# Editing an antibody Fv against an HdeA/HdeB family protein

Target, an HdeA/HdeB family protein from Gemmobacter: MRQILRATATLAAILLSVGPAAAAPSGAEICKKMIREGRANGMDQRKCLCAHRLAEATLDDDITALLFDSWYRGVNNMSAIERLPNQSRVKKQIATMALTLETRCK

Starting Fv: VH: QITLKESGPTLVKPTQTLTLTCTVSGFSVTDYPMNWIRQPPGKALEWLGVISADGYTLYNAAFMSRLTITKDNSKNQVVLTMNNMDPVDTATYYCARLGLSSEDDDGDYWGQGTLVTVSS VL: DIQMTQSPSSLSASVGDRVTITCKASQDIKFLLAWYQQKPGKAPKLLIYDASSRYTGVPDRFSGSGYGTDFTFTISSLQPEDIATYFCQQYYEYPWTFGQGTKLEIK

Co-folded model of the target and the binder:
Amino acid sequence: MRQILRATATLAAILLSVGPAAAAPSGAEICKKMIREGRANGMDQRKCLCAHRLAEATLDDDITALLFDSWYRGVNNMSAIERLPNQSRVKKQIATMALTLETRCK
Amino acid sequence: QITLKESGPTLVKPTQTLTLTCTVSGFSVTDYPMNWIRQPPGKALEWLGVISADGYTLYNAAFMSRLTITKDNSKNQVVLTMNNMDPVDTATYYCARLGLSSEDDDGDYWGQGTLVTVSS
Amino acid sequence: DIQMTQSPSSLSASVGDRVTITCKASQDIKFLLAWYQQKPGKAPKLLIYDASSRYTGVPDRFSGSGYGTDFTFTISSLQPEDIATYFCQQYYEYPWTFGQGTKLEIK
């Protein structure tokens, strides 16, 4: 039992130290990649940076981690976002940000 | 040149319904959210609500039971309807596109405002 | 709702003076704060957005600073045409809310 718990703790520590090896990409890096790969829906760099800055300011970190990963890698993290705690919070923040973005970053 | 102009009655009796129209020139109301804001004489501005480019509405909870914002895309107009007016609703009413930015196409534009007096 | 509290309510200053107005939010609004100028009978004019960015055509004597709950608006050298009421506004969350205003007069 103790050796199994130690092995589990060691493996978890290795996985955690490997996971964050690279710094999170900047808004500039995310936006350049989205535009280069044709995922920016016609946004230029300036409008994309506006959206990134607004999302950072108005969304909690658990939401932005998944959202910006989707923007950078081009993956769909909606299922993960829908599993975040306190879904009324998540839905309110995303809806409010989307309306504010429409007001600010056109 | 972008212009916004509020039009409608300037005198309304208590319990009546106010209808104000914002006529927009220089951009399409299908491209930008449009806000209604009021200012009672000598008091702070109060945000009433917004209608998005796609027609989604969000209202200030203090007014939402009697407030409706609609738009007529073909006339490039946004309409405020406020039921059951009271003397405390006496204010200057503004429509505005609030970009809150100098970035491209994000400018901040207000109508001249219209004073609505609610009195017997 | 986020309450915005301005200080002072009114202010009298001489041409050339440095004028400072403060705005306090009832909760963290990050940088999402604007400053407006309003002259009698006119709509507000945006001066500062995102706490510190000057709107197009706004003279350099107008500036803003702050983050979170405490914000400052400054006119570095007051001019006669700056007589107005100044408001802060938060746009961190709906409903958007405004400060009660600071009436600025020339001595």

The site is mostly helical, spanning target R46 to L59 and K92 to the terminal K106. Numbering is sequential along each chain. All structures and effects here are model predictions, with no experimental test behind them. Each variant is compared with the working design, initially the starting Fv.

## Loops around the target's C terminus

The first variant pairs heavy Y32Q with light F31K. The tyrosine rests against target K106, the phenylalanine against target R53 and A57. The pair is expected to reduce affinity sharply. No reliable pose emerges, so charge repulsion between the new lysine and target R53 is only one possible cause.

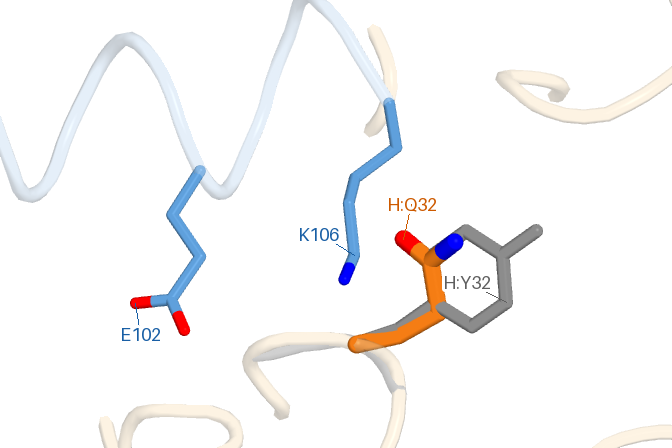
Heavy Y32Q is overlaid on the earlier pose near target E102 and K106, with the old side chain gray, the new one orange and target residues blue. Each close-up shows one of several predicted models, with close polar atoms joined by dashes; a bond that most other predictions lack is treated as absent in the text.

Heavy L98G and S101D alter a leucine that grazes target T103 and a serine with no lasting contact. The predicted effect is strongly negative. The pose is again uncertain; perhaps glycine leaves CDR-H3 without internal support.

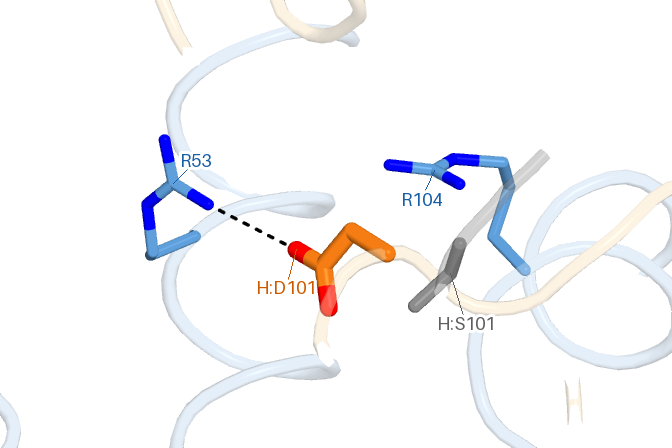
Heavy S101D is shown with target R53 and R104.

Light W96F shrinks an aromatic side chain that lies against target T103. This variant scores above the start and becomes the working design. The pose shifts: phenylalanine meets target T96 and heavy P33 reaches target L99, while several light-chain contacts lapse. The smaller ring plausibly lets the Fv settle differently on the helix.

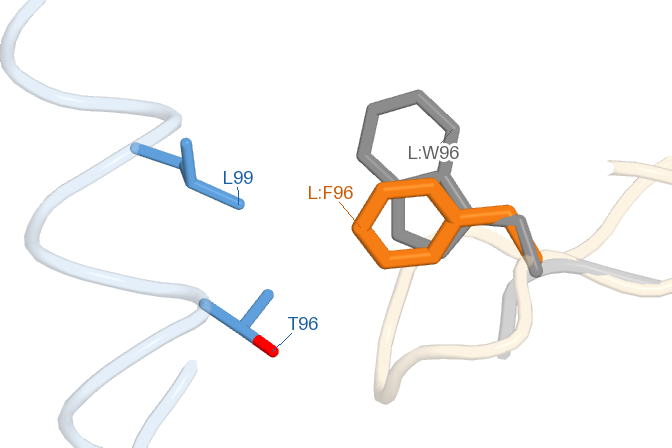
Light W96F appears beside target T96 and L99, with the old binder overlaid on the new pose.

Heavy D31Y comes with light L32W. The aspartate's backbone hydrogen-bonds to target K106, and the leucine touches target A57. These edits are expected to hurt badly. The complex cannot be placed confidently, though tryptophan may be too bulky for this spot.

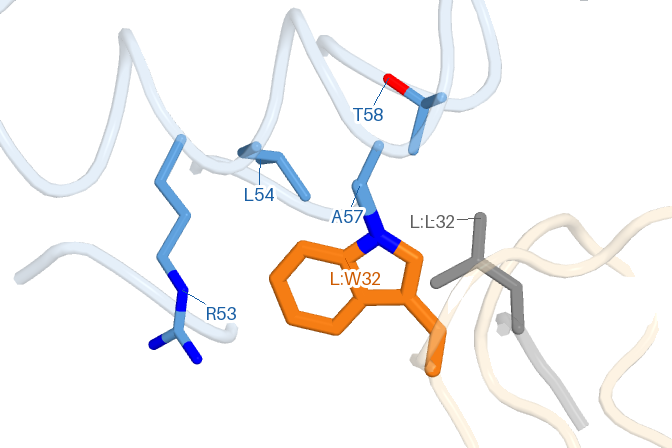
Light L32W is shown with target R53, L54, A57 and T58.

## CDR-H3, CDR-L3 and neighboring CDR-H2

Heavy L100G and light Y92K change two hydrogen-bonding positions: the leucine's backbone bonds to target R104, the tyrosine to target D60. The predicted effect is positive, and both edits are kept. Glycine only brushes target R104, while lysine lies along target T58 and bonds to its backbone. A flexible donor may suit this helix end, but either edit could account for the gain.

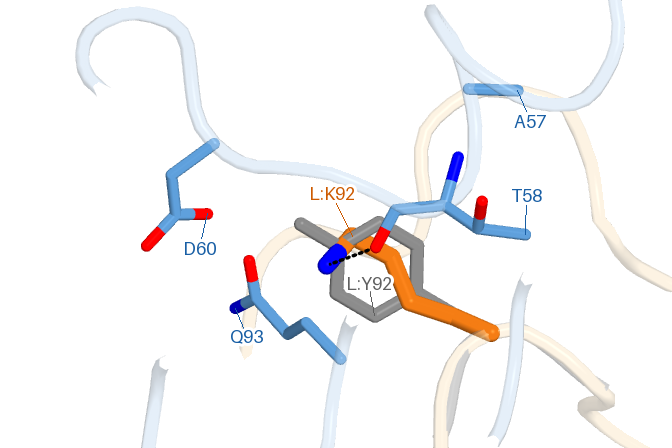
Light Y92K appears near target T58 and D60, with the old binder overlaid on the new pose.

Heavy P33A and D104L replace a proline nestled against target L99, E102 and T103 and an aspartate that skims target K106. The variant scores about level with the working design, which stays. Alanine bonds to target E102 through its backbone, and leucine covers target C50 and C105. The new hydrophobic contact may offset the lost proline packing.

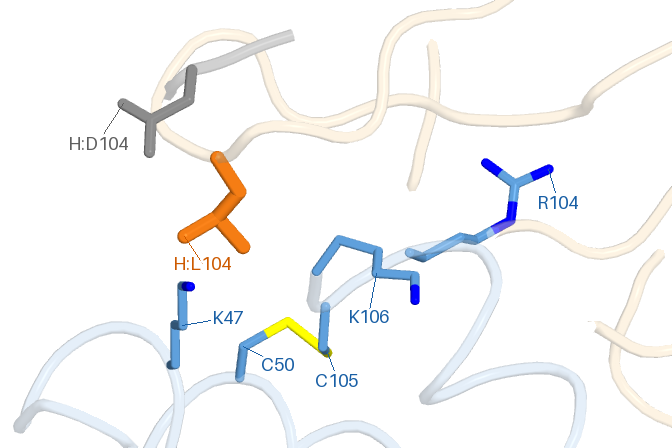
Heavy D104L is shown with target C50, C105 and K106.

In the next variant, heavy A53L accompanies light Y94K. The alanine's backbone bonds to target E102; the tyrosine leans on target K92 and bonds to it through its own backbone. Affinity is expected to fall steeply. Both bonds disappear, although leucine still touches target E102. The new lysine hardly reaches target K92, possibly because their charges repel.

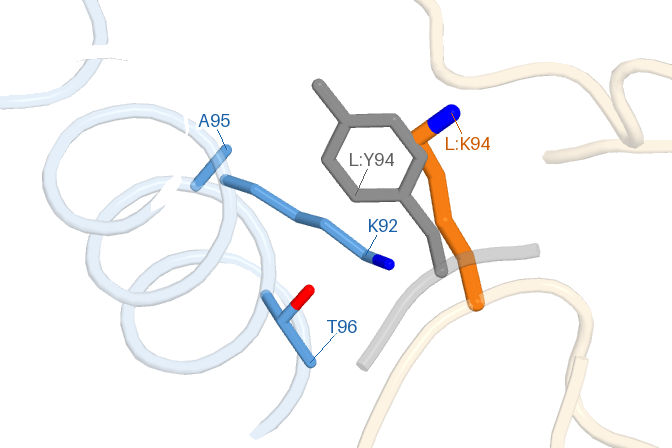
Light Y94K is shown with target K92, A95 and T96.

Heavy Y56H and light F96Q replace rings that contact target I4 and target T96 and L99, respectively. This variant scores below the working design. Neither new residue holds a contact, suggesting that these more polar side chains fit the largely nonpolar surface less well.

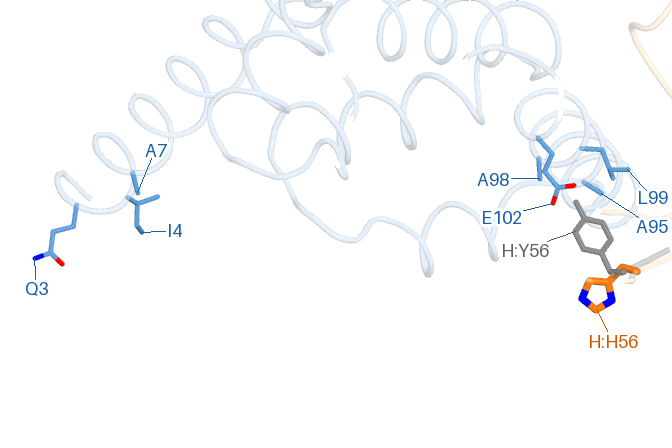
Heavy Y56H is shown with target I4, A95 and L99.

Heavy L98Y is combined with light K92L. The leucine grazes target T103, and the lysine packs and hydrogen-bonds at target T58. The predicted effect is large and negative. Tyrosine still only grazes target T103, while the new leucine keeps the packing without the bond. Losing that donor may matter, as may burying a hydroxyl at heavy 98.

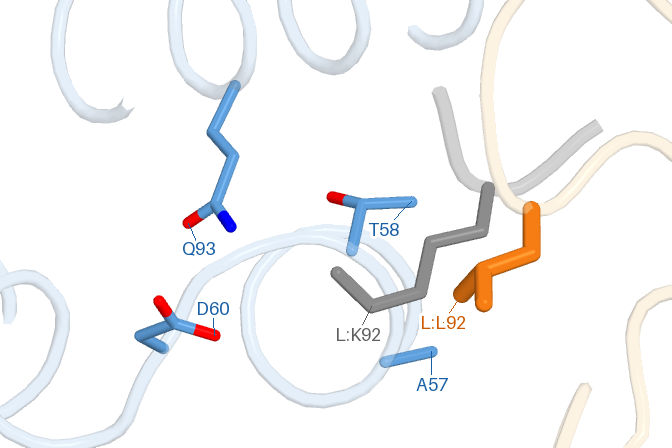
Light K92L is shown with target A57, T58 and D60.

Heavy L98F and light E93L change that same leucine and a glutamate lying against target K92. Together they are expected to enhance affinity, and both enter the working design. Light L93 spans target K92 and Q93, while heavy F98 only brushes target T103 and R104. Heavy G99 and S101 gain hydrogen bonds to target R104, which loses its salt bridge with light D50. The ring may brace CDR-H3 and the leucine may broaden packing, but their contributions cannot be separated.

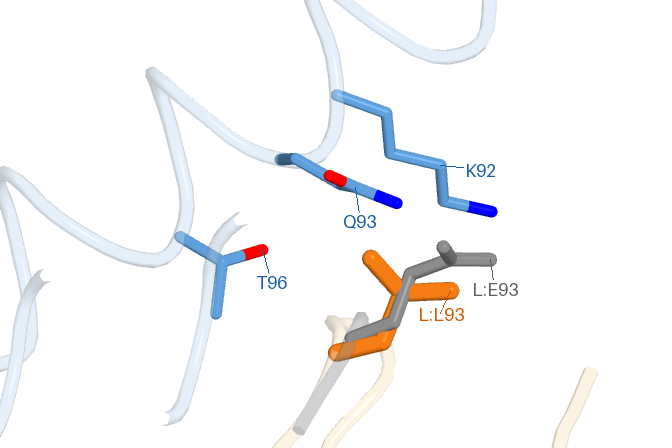
Light E93L is shown with target K92, Q93 and T96.

## The aromatic residues of CDR-L3

Light Y91H and Y94K remove two tyrosines. The first rests on target R104; the second touches target K92 and uses its backbone to bond to target K92 and T96. The pair is expected to hurt. Histidine makes only glancing contacts, and lysine keeps the packing and the T96 bond but loses the other. The broad tyrosine rings may better suit the target's long basic side chains.

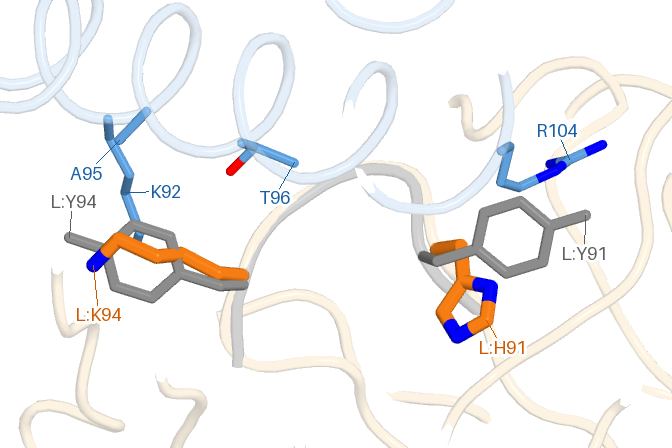
Light Y94K and Y91H are shown with target K92, T96 and R104.

Heavy S102H and light F96N replace a serine that skims target R46 and the ring against target T96. The variant scores far below the working design. Neither replacement holds a contact, and heavy P33 and V50 let go of target L99. As with glutamine, a polar amide at light 96 probably leaves this patch poorly filled.

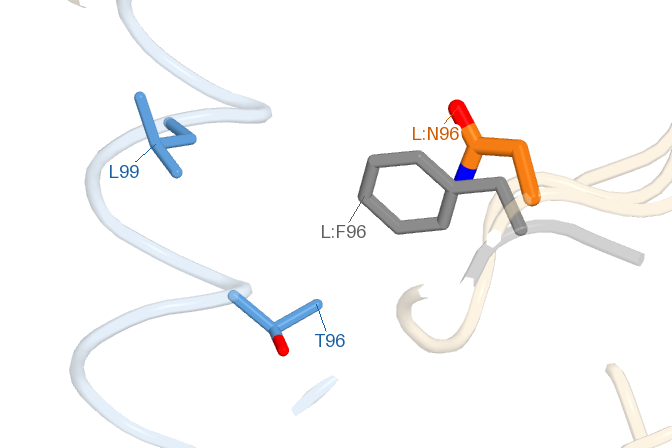
Light F96N is shown with target T96 and L99.

## Contacts around target E102 to K106

Heavy G99K adds a long side chain where the glycine backbone bonds to target R104. This single edit is expected to reduce affinity greatly. The bond vanishes, and heavy E103 leaves target C50 and C105. The loop may need glycine's small size or backbone freedom.

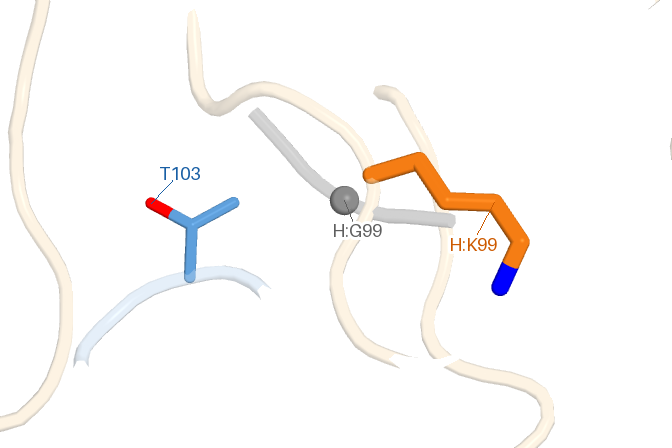
Heavy G99K is shown with target T103.

Heavy E103D shortens a glutamate that forms a salt bridge with target R46 and touches target C50, C105 and K106. The predicted effect is about neutral, and glutamate stays. Aspartate holds no stable contact, so the contacts do not explain this tolerance.

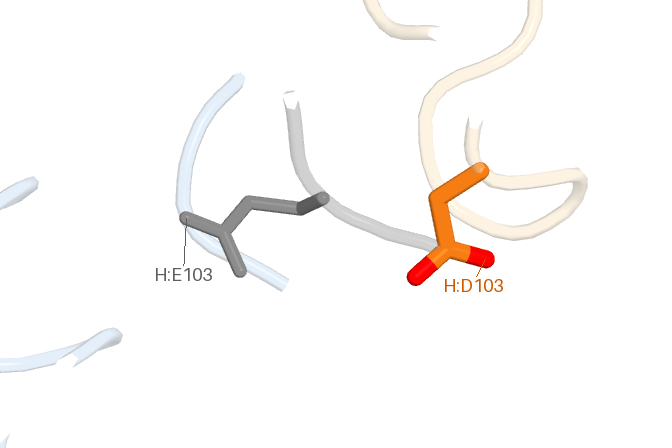
Heavy E103D appears with the old binder overlaid on the new pose and no target residue close enough to draw.

Heavy G99S and light L32H alter the glycine bonded to target R104 and a leucine against target A57 and T58. They are expected to hurt substantially. Histidine bonds to the backbone of target A57, but serine loses the R104 bond, and heavy E103 again leaves the cysteines. The resemblance to heavy G99K suggests that even a small side chain disturbs the loop, though histidine may contribute.

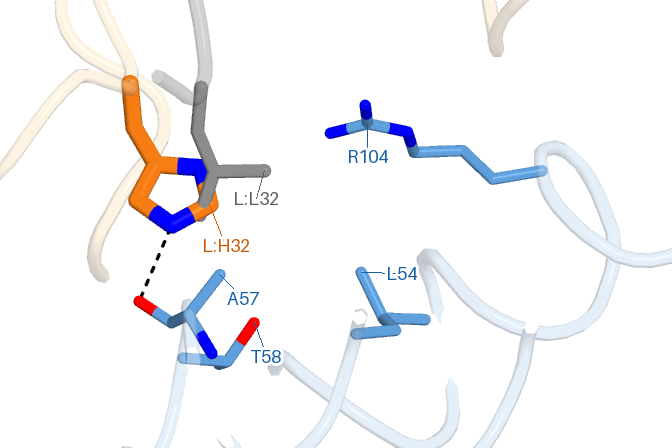
Light L32H is shown with target L54, A57 and T58.

Heavy A53N enlarges the alanine whose backbone bonds to target E102. Predicted affinity is essentially unchanged, so alanine stays. Asparagine keeps the bond and adds packing there, perhaps balanced by heavy S101 losing its hold on target R104.

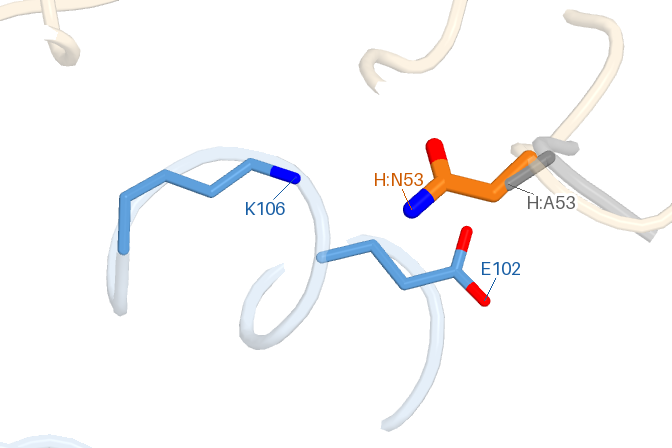
Heavy A53N is shown with target E102 and K106.

## The whole interface

The best design carries heavy L98F and L100G with light Y92K, E93L and W96F. It scores far above the start, and its interface is predicted with confidence.

Final Fv: VH: QITLKESGPTLVKPTQTLTLTCTVSGFSVTDYPMNWIRQPPGKALEWLGVISADGYTLYNAAFMSRLTITKDNSKNQVVLTMNNMDPVDTATYYCARFGGSSEDDDGDYWGQGTLVTVSS VL: DIQMTQSPSSLSASVGDRVTITCKASQDIKFLLAWYQQKPGKAPKLLIYDASSRYTGVPDRFSGSGYGTDFTFTISSLQPEDIATYFCQQYKLYPFTFGQGTKLEIK

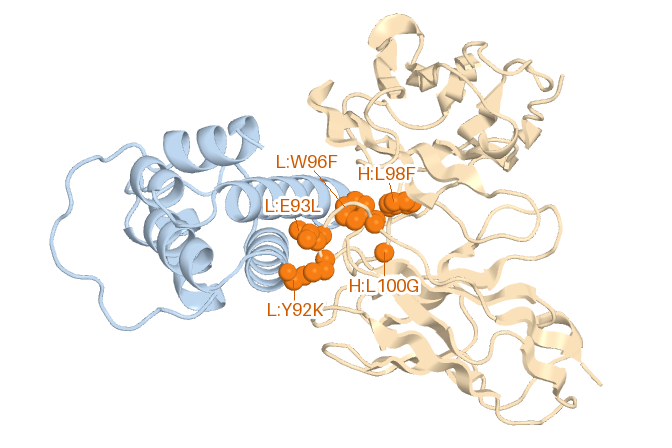
The final complex has the target in pale blue and the binder in pale orange, with side chains that differ from the start as orange spheres.

Along target K92 to L99, the predictions favor nonpolar and aromatic packing from light L93, Y94 and F96 and heavy P33, V50 and L58. Phenylalanine at light 96 is the only gain isolated by a single edit. Against target R53 to T58, they favor retaining light F31 and L32, with a flexible polar side chain such as lysine at light 92.

Near the target's C terminus, they favor glycine at heavy 99, whose backbone bonds to target R104, in a loop that also carries heavy F98 and G100. Heavy 53 tolerates asparagine, and heavy 103 tolerates aspartate. The clearest thing to avoid is a side chain at heavy 99. Paired edits also argue, less directly, against polar amides at light 96, lysine at light 94 and large rings at light 32.